# Nanobody variants against an Actinomycetota cold-shock protein

Target, a cold-shock protein from Actinomycetota: MPQATVRRYDSHTRSGVLIADDGATEYPIDSEAMDSGMFRFLRPGQRVTFDVIETGDGPVIRNLRIGIA

Starting nanobody, numbered sequentially along the chain: EVQLVESGGGLVQPGGSLRLSCAASDYTLRIEGTGWYRQAPGKGREFVAAIHDTGGQNYADSVKGRFTISRDNSKNTVYLQMNSLRAEDTAVYYCAAPLGMGDDVDYWGQGTQVTVSS

The two are predicted to dock like this:
């Protein structure tokens, strides 16, 4: 189950970036990612788990949840 | 200080049902996004189900079709309806929420025991 940390989040655009534990792999957060899961807002440093959904335009993330490991 | 409080746990036979509830101790705070997690003896805590502030739901594969998360805004309470319970569902169940107070920590309840046994 993928986990990452919120690197940044902009509540105006409802977008941001997760950073994986390797300190290099990034996952973009968009409004669809925010409309799922359990978060109305994110804060830098928040640990999350999430689903990765493969699309024709590459992977997207969904269902952001409180990270537990 | 805000606390989440779970209730509704107990002992039930396989195939039975229970409904868990999660509410904030400060009745003036609205519970928004909420998740249920569980921890069986000797295992790590695992995700069960979550509900978004707008009503969207998601579930762990192990509980899909058997568990339903819901919200009653008039009572400021989130529920987990557990049907077709199995021995492997035995765990302490915790609700958790990223309450909108700007804190660096997520809020967790103290847990409620669910035991599925003949």
């Amino acid at each position: 189950m993928p986990q990452a940390t919120v690197r940044r989040y902009d509540s105006h655009t409802r977008s941001g970036v997760l950073i994986a534990d390797d300190g290099a792999t990034e996952y973009p957060i968009d409004s669809e990612a925010m409309d799922s899961g359990m978060f109305r807002f994110l804060r830098p440093g928040q640990r999350v788990t999430f689903d990765v959904i493969e699309t024709g335009d590459g992977p997207v993330i969904r269902n952001l949840r409180i990270g537990i490991a | 200080e805000v606390q989440l409080v779970e209730s509704g746990g107990g002992l039930v036979q396989p195939g039975g049902s229970l409904r868990l509830s999660c509410a904030a101790s400060d009745y003036t705070l609205r519970i928004e996004g909420t998740g249920w997690y569980r921890q069986a003896p000797g295992k790590g805590r695992e995700f069960v189900a979550a509900i978004h502030d707008t009503g969207g739901q998601n579930y762990a594969d192990s509980v899909k079709g058997r568990f339903t998360i819901s919200r009653d805004n008039s009572k400021n309470t989130v529920y987990l309806q557990m049907n077709s319970l199995r021995a492997e569902d035995t765990a302490v169940y915790y609700c958790a929420a990223p309450l909108g107070m700007g804190d660096d920590v997520d809020y967790w309840g103290q847990g409620t025991q669910v035991t599925v046994s003949s």

Every structure and binding outcome described here is a computational prediction, not a measurement.

## Around target Met38 and Ile66

The starting nanobody, the initial parent sequence, receives Ala50Ile and Ala97Val. Ala50, in CDR2, packs against target Met38, while Ala97, in CDR3, grazes target Met38 and Ile66. Predicted affinity decreases sharply. No reliable complex emerges, perhaps because branched side chains crowd Met38.

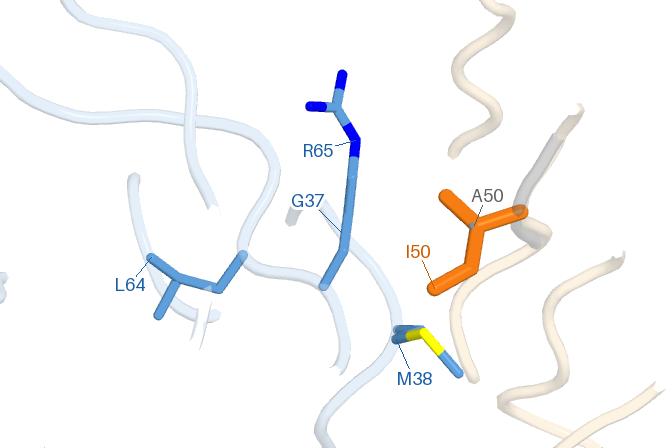
Ala50Ile overlaid on the parent's pose near target Met38 and Arg65, with the old side chain gray, the new one orange and target residues blue. In every panel, a dashed line is a polar contact in that particular model; only those that persist from model to model count as bonds in the text.

Val105Leu and Asp106Phe alter CDR3, where Val105 has no steady partner and Asp106 hydrogen-bonds to target Gln46 and rests against target Ile66. By the model, this variant is far less likely to bind. Its placement is uncertain; phenylalanine's inability to hydrogen-bond to Gln46 may contribute.

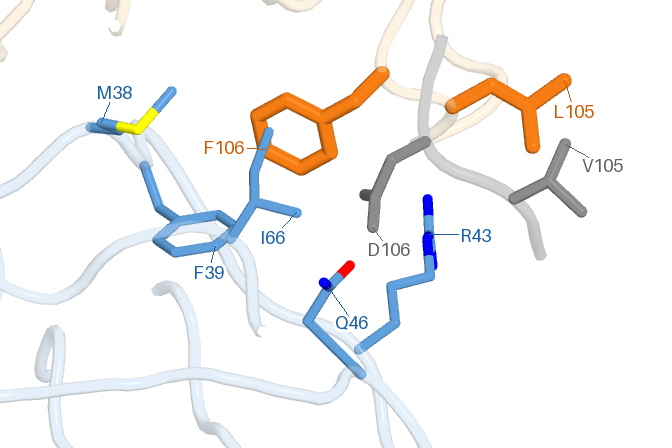
Asp106Phe and Val105Leu with target Arg43, Gln46 and Ile66.

Pro98Val, Asp103Leu and Asp104Trp replace a CDR3 proline lying against target Phe39 and two aspartates that brush target Arg43. A large decrease in predicted affinity follows. The model settles on no pose, possibly because the loop loses both proline's rigidity and its negative charges near Arg43.

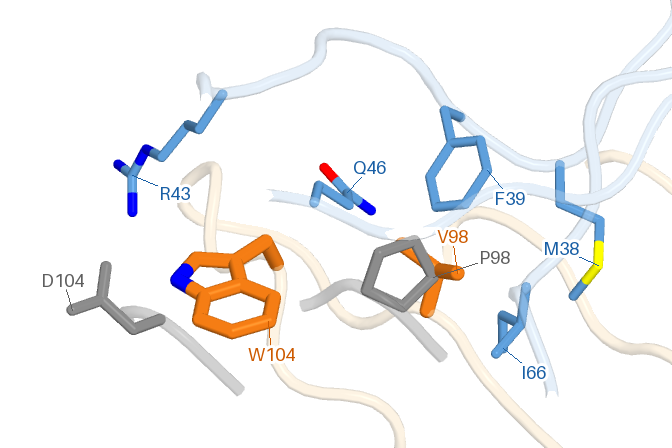
Pro98Val and Asp104Trp with target Phe39 and Arg43.

In CDR1, Thr34Val and Gly35Asn change residues that only skim target Met38. Binding becomes much less likely in the model. No dependable structure results; the glycine's site may lack room for a side chain.

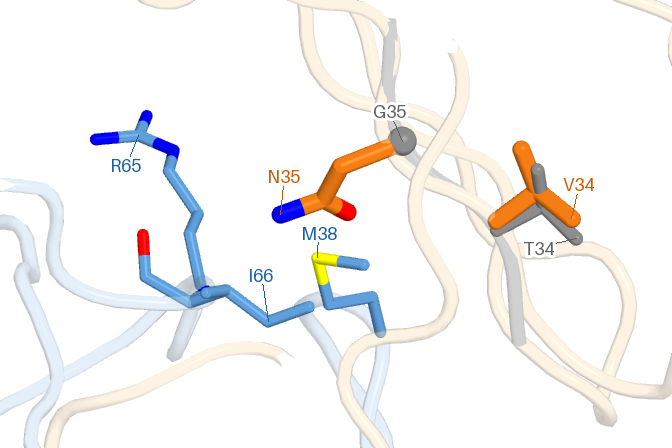
Gly35Asn and Thr34Val overlaid on the parent's pose near target Met38.

Gly33Gln comes with Asp104Asn; the glycine lightly touches target Met38, and the aspartate target Arg43. Predicted affinity decreases steeply. The complex is unresolved, and crowding near Met38 or strain in CDR1 could be responsible.

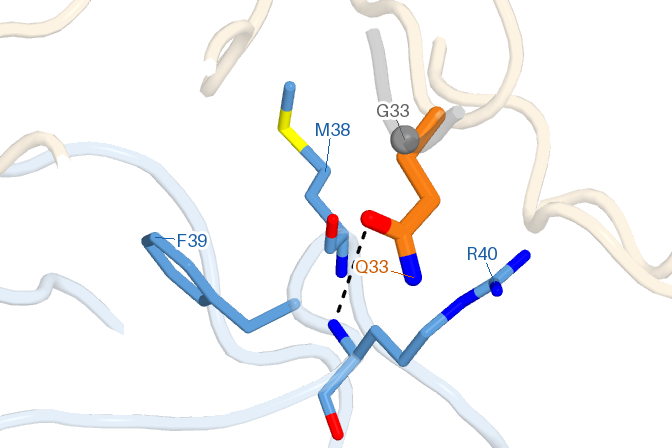
Gly33Gln with target Met38, Phe39 and Arg40.

## The CDR loops along target Met34 to Gln46

Glu32Arg replaces CDR1's salt bridge partner for target Arg40, and Asp106Tyr replaces the residue meeting target Gln46 and Ile66. The model rates this variant less likely to bind. Tyr106 keeps those contacts and reaches target Phe39, which binder Pro98 loses. Arg32 now sits beside target Arg40, so repulsion between like charges is a plausible cost.

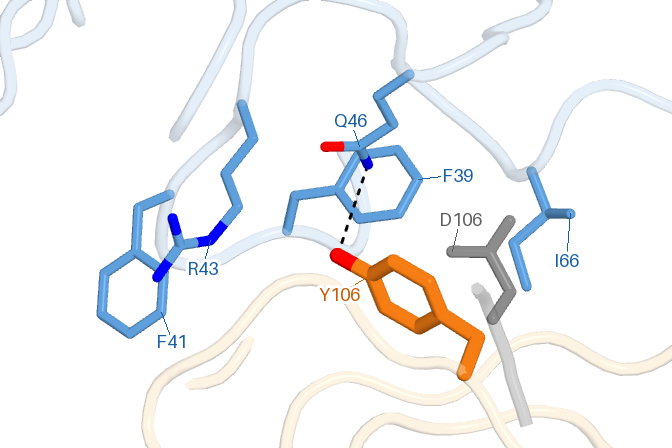
Asp106Tyr with target Phe39, Gln46 and Ile66.

Another variant combines His52Tyr, Asn58Arg and Val105Pro. In CDR2, His52 lies along target Asp35 to Met38 and hydrogen-bonds to the backbone of target Met34, Gly37 and Phe39. Asn58 touches target Asn63 and hydrogen-bonds to target Arg65, while Val105 has no lasting contact. Predicted affinity decreases greatly. No convincing pose remains; tyrosine may be too bulky here, and Arg58 may repel target Arg65.

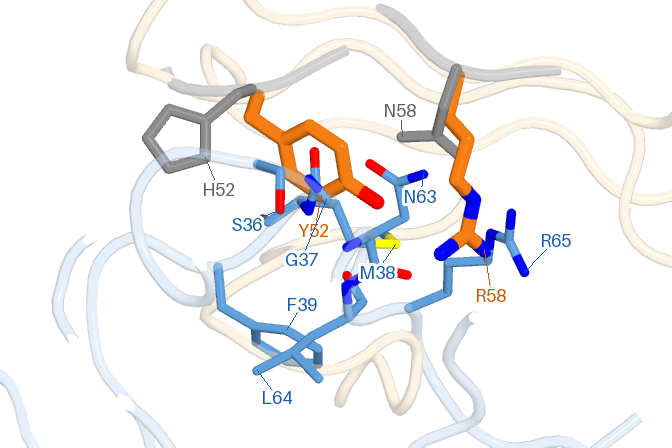
His52Tyr and Asn58Arg overlaid on the parent's pose near target Gly37, Met38, Asn63 and Arg65.

Pro98Gln and Asp104Asn put amides where the binder meets target Phe39 and grazes target Arg43. The modelled chance of binding falls. Yet Gln98 keeps Phe39 and adds hydrogen bonds to the backbone of target Arg40 and Phe41, and Asn104 packs against target Phe41 and Arg43. These contacts do not explain the decline, though CDR3 may be less rigid without proline.

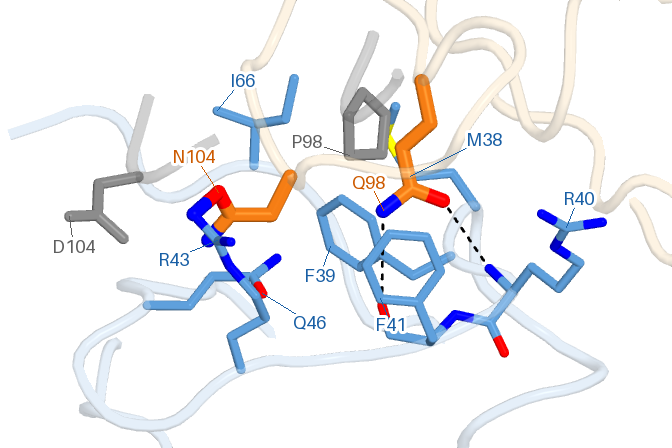
Pro98Gln and Asp104Asn with target Phe39, Arg40, Phe41 and Arg43.

Thr54His, Pro98Ile and Asp106Glu change a CDR2 residue just reaching target Asp35, the proline against target Phe39, and the partner of target Gln46 and Ile66. Predicted affinity decreases. Ile98 and Glu106 preserve their contacts, and His54 gains a hydrogen bond to the target's Asp35 backbone. However, binder His52 loses its backbone bond to target Gly37, suggesting that CDR2 shifts; losing proline may also matter.

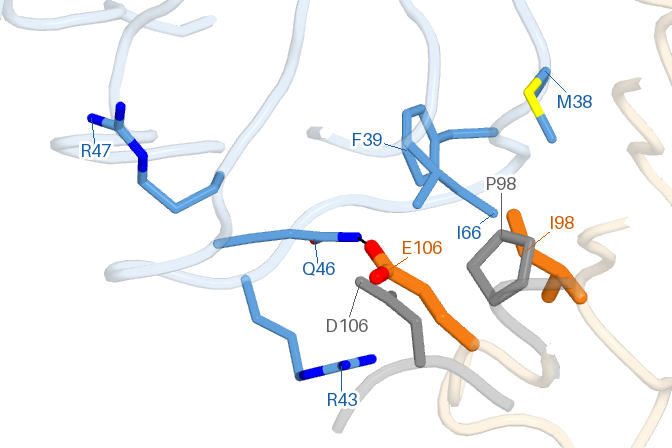
Asp106Glu and Pro98Ile with target Phe39, Gln46 and Ile66.

## Beside target Met38, Arg40 and Arg65

Ala96Tyr and Val105Asp alter a CDR3 alanine skimming target Met38 and Ile66 and a valine with no regular partner. This pair is much less likely to bind, by the model. It yields no trustworthy complex, perhaps because a ring cannot fit in the alanine's space.

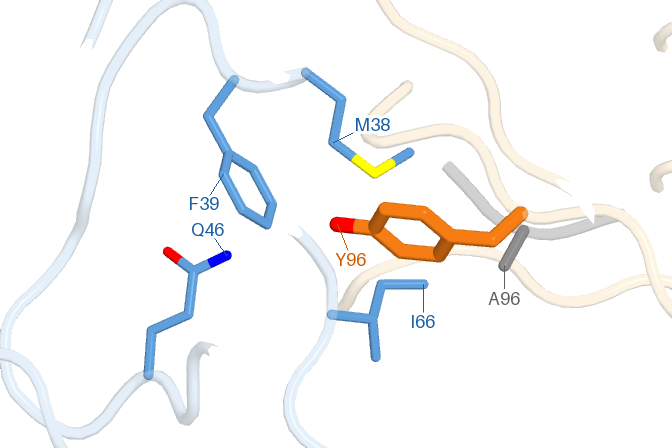
Ala96Tyr with target Met38, Phe39 and Ile66.

Asn58Tyr and Ala97Phe introduce rings where the binder meets target Asn63 and Arg65 and brushes target Met38 and Ile66. Predicted affinity again decreases sharply. The pose is undetermined, but valine at 97 accompanied a similar loss, hinting that this position needs to stay small.

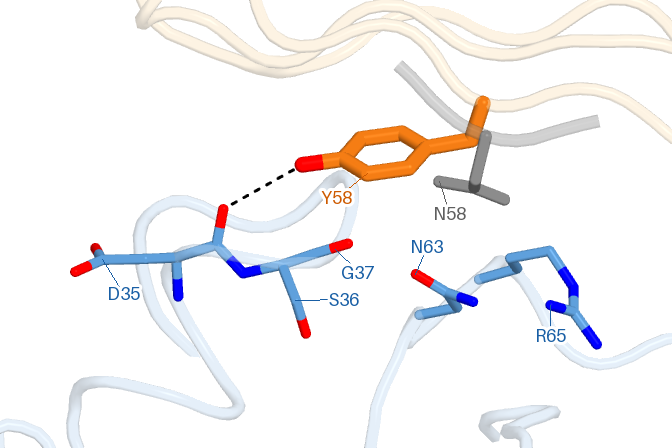
Asn58Tyr with target Asn63 and Arg65.

Arg30Glu, His52Gln and Asp53Glu come together. Arg30, in CDR1, sits near the like-charged target Arg40, His52 grips the target's Met34 to Phe39 stretch, and Asp53 forms a salt bridge with Arg40. The model finds binding less likely. Glu30 makes no stable contact, and although Glu53 keeps its bridge, binder Glu32 loses its own. Gln52 also holds less of the target backbone, so either loss could contribute.

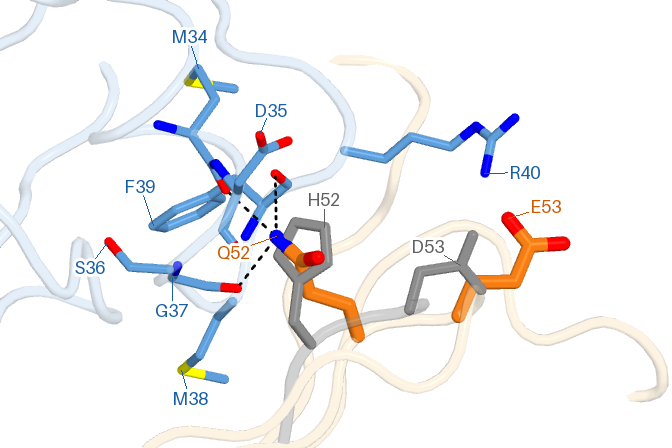
His52Gln and Asp53Glu with target Met34, Gly37, Met38 and Arg40.

Glu32Met and Asp53Thr remove the acids paired with target Arg40, while Gly35Asp adds one where glycine grazes target Met38. The decrease in predicted affinity is large. No credible pose is found; leaving Arg40 unpaired and putting a charge beside greasy Met38 are both possible causes.

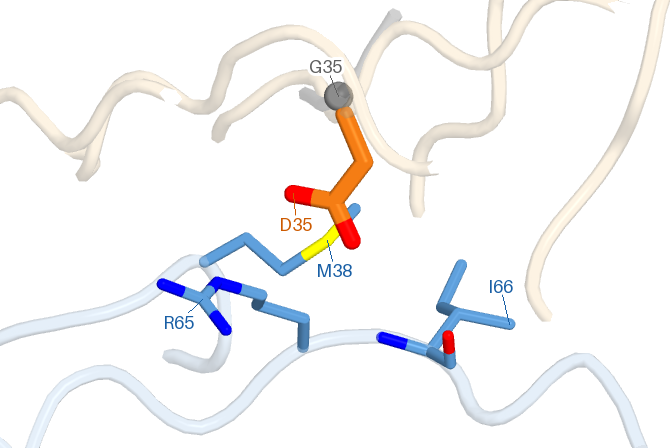
Gly35Asp overlaid on the parent's pose near target Met38 and Ile66.

## CDR2 and CDR3 across target Asp35 to Arg43

Thr34Ala and His52Ala trim a threonine skimming target Met38 and the histidine bonded to the target's backbone. Predicted affinity increases, and this variant becomes the parent sequence. Ala34 still skims Met38, and Ala52 touches only target Ser36 and Gly37. Binder Thr54 now packs against target Asp35 and hydrogen-bonds to its backbone, while binder Pro98 reaches Met38. Smaller side chains may let the surfaces settle closer, though neither change is tested alone.

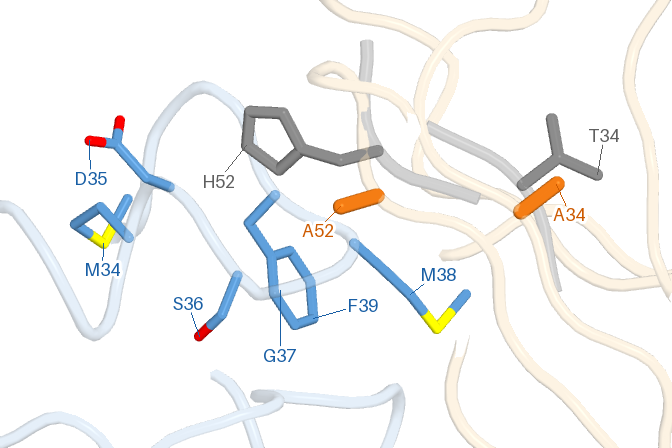
His52Ala and Thr34Ala with target Ser36, Gly37 and Met38.

On this parent sequence, Thr54Val, Asp104Thr and Asp106Ala change the residues bonded to target Asp35, brushing target Arg43, and bonded to target Gln46, respectively. The variant is less likely to bind, according to the model. Thr104 packs against Arg43 and Gln46, but Val54 and Ala106 lose their hydrogen bonds. Binder framework residues Tyr37 and Trp108 also lose a backbone bond to target Ile66 and contact with target Ile68, respectively. The missing polar anchors probably outweigh the added packing.

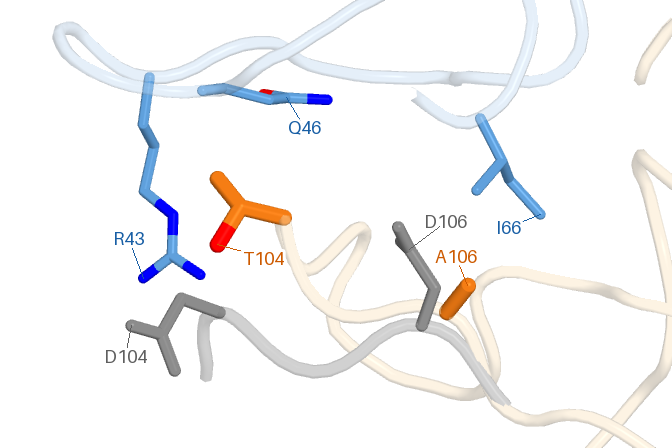
Asp104Thr and Asp106Ala with target Arg43, Gln46 and Ile66, the parent laid onto the new pose.

Asp53Asn, Asn58Phe and Asp104Ser replace a salt bridge to target Arg40, a hydrogen bond to target Arg65 and a faint contact with target Arg43. The model judges binding more likely, so all three enter the parent sequence. Asn53 hydrogen-bonds to the backbone of target Met34, Gly37 and Phe39, as binder His52 once did. Phe58 packs against target Asn63 and Arg65, while Ser104 makes only light contacts. The backbone bonds and ring packing may together repay the lost interactions.

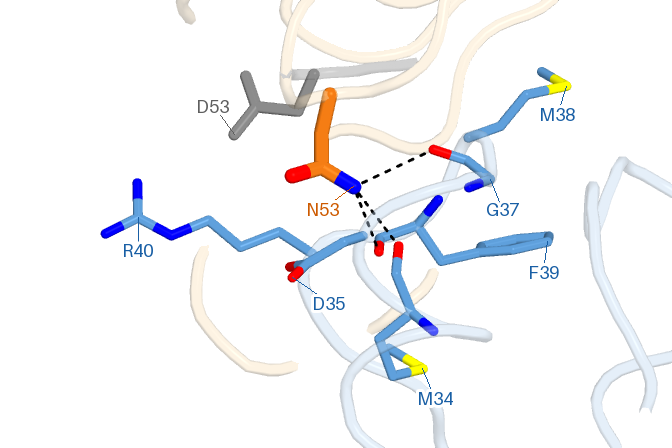
Asp53Asn with target Met34, Gly37, Phe39 and Arg40.

Asn53His and Ser104Tyr change that backbone-binding asparagine and the serine skimming target Phe39, Phe41, Arg43 and Gln46. Predicted affinity increases, and both changes are kept. His53 still bonds to the same backbone sites and adds packing against target Phe39 and Arg40. Tyr104 lies against both target phenylalanines and hydrogen-bonds to target Arg43 and the Arg40 backbone. Both rings plausibly help by covering more surface while offering polar partners.

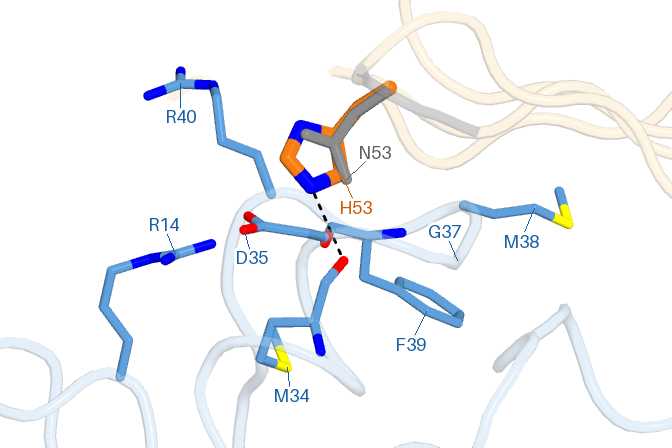
Asn53His with target Met34, Gly37, Phe39 and Arg40.

## What the target wants from a binder

The best design carries Thr34Ala, His52Ala, Asp53His, Asn58Phe and Asp104Tyr. Its interface is confidently modelled, and its predicted affinity is far above that of the start.

Final nanobody: EVQLVESGGGLVQPGGSLRLSCAASDYTLRIEGAGWYRQAPGKGREFVAAIAHTGGQFYADSVKGRFTISRDNSKNTVYLQMNSLRAEDTAVYYCAAPLGMGDYVDYWGQGTQVTVSS

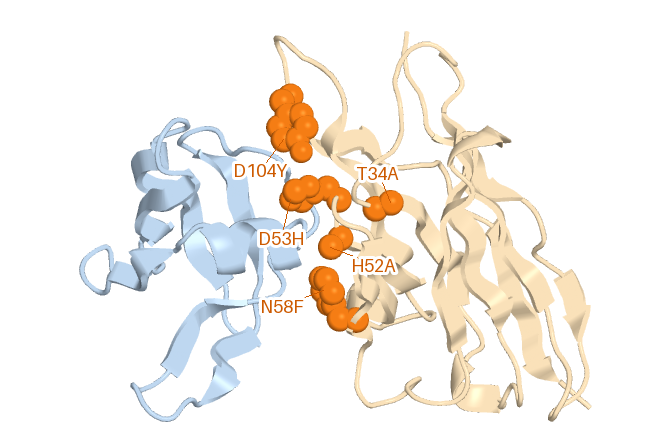
The final complex, with the target pale blue, the binder pale orange and side chains differing from the start as orange spheres.

The predictions favor hydrogen-bonding side chains along the target's Met34 to Phe39 backbone, supplied by binder His53 and Thr54 beside a small Ala52. They favor binder Glu32 opposite target Arg40 and binder Asp106 opposite target Gln46. Aromatic rings suit binder position 104, over target Phe39 and Phe41, and position 58, where phenylalanine meets target Asn63 and Arg65. Binder Ala50 and Pro98 cradle target Met38, while framework Tyr37, Phe47 and Trp108 cover target Arg65, Ile66 and Ile68.

The predictions disfavor added bulk at binder positions 33, 35, 50, 96 and 97 around target Met38, positive charges facing the target's arginines, and replacing binder Pro98 or Asp106. Because every variant combines changes, these preferences remain inferences.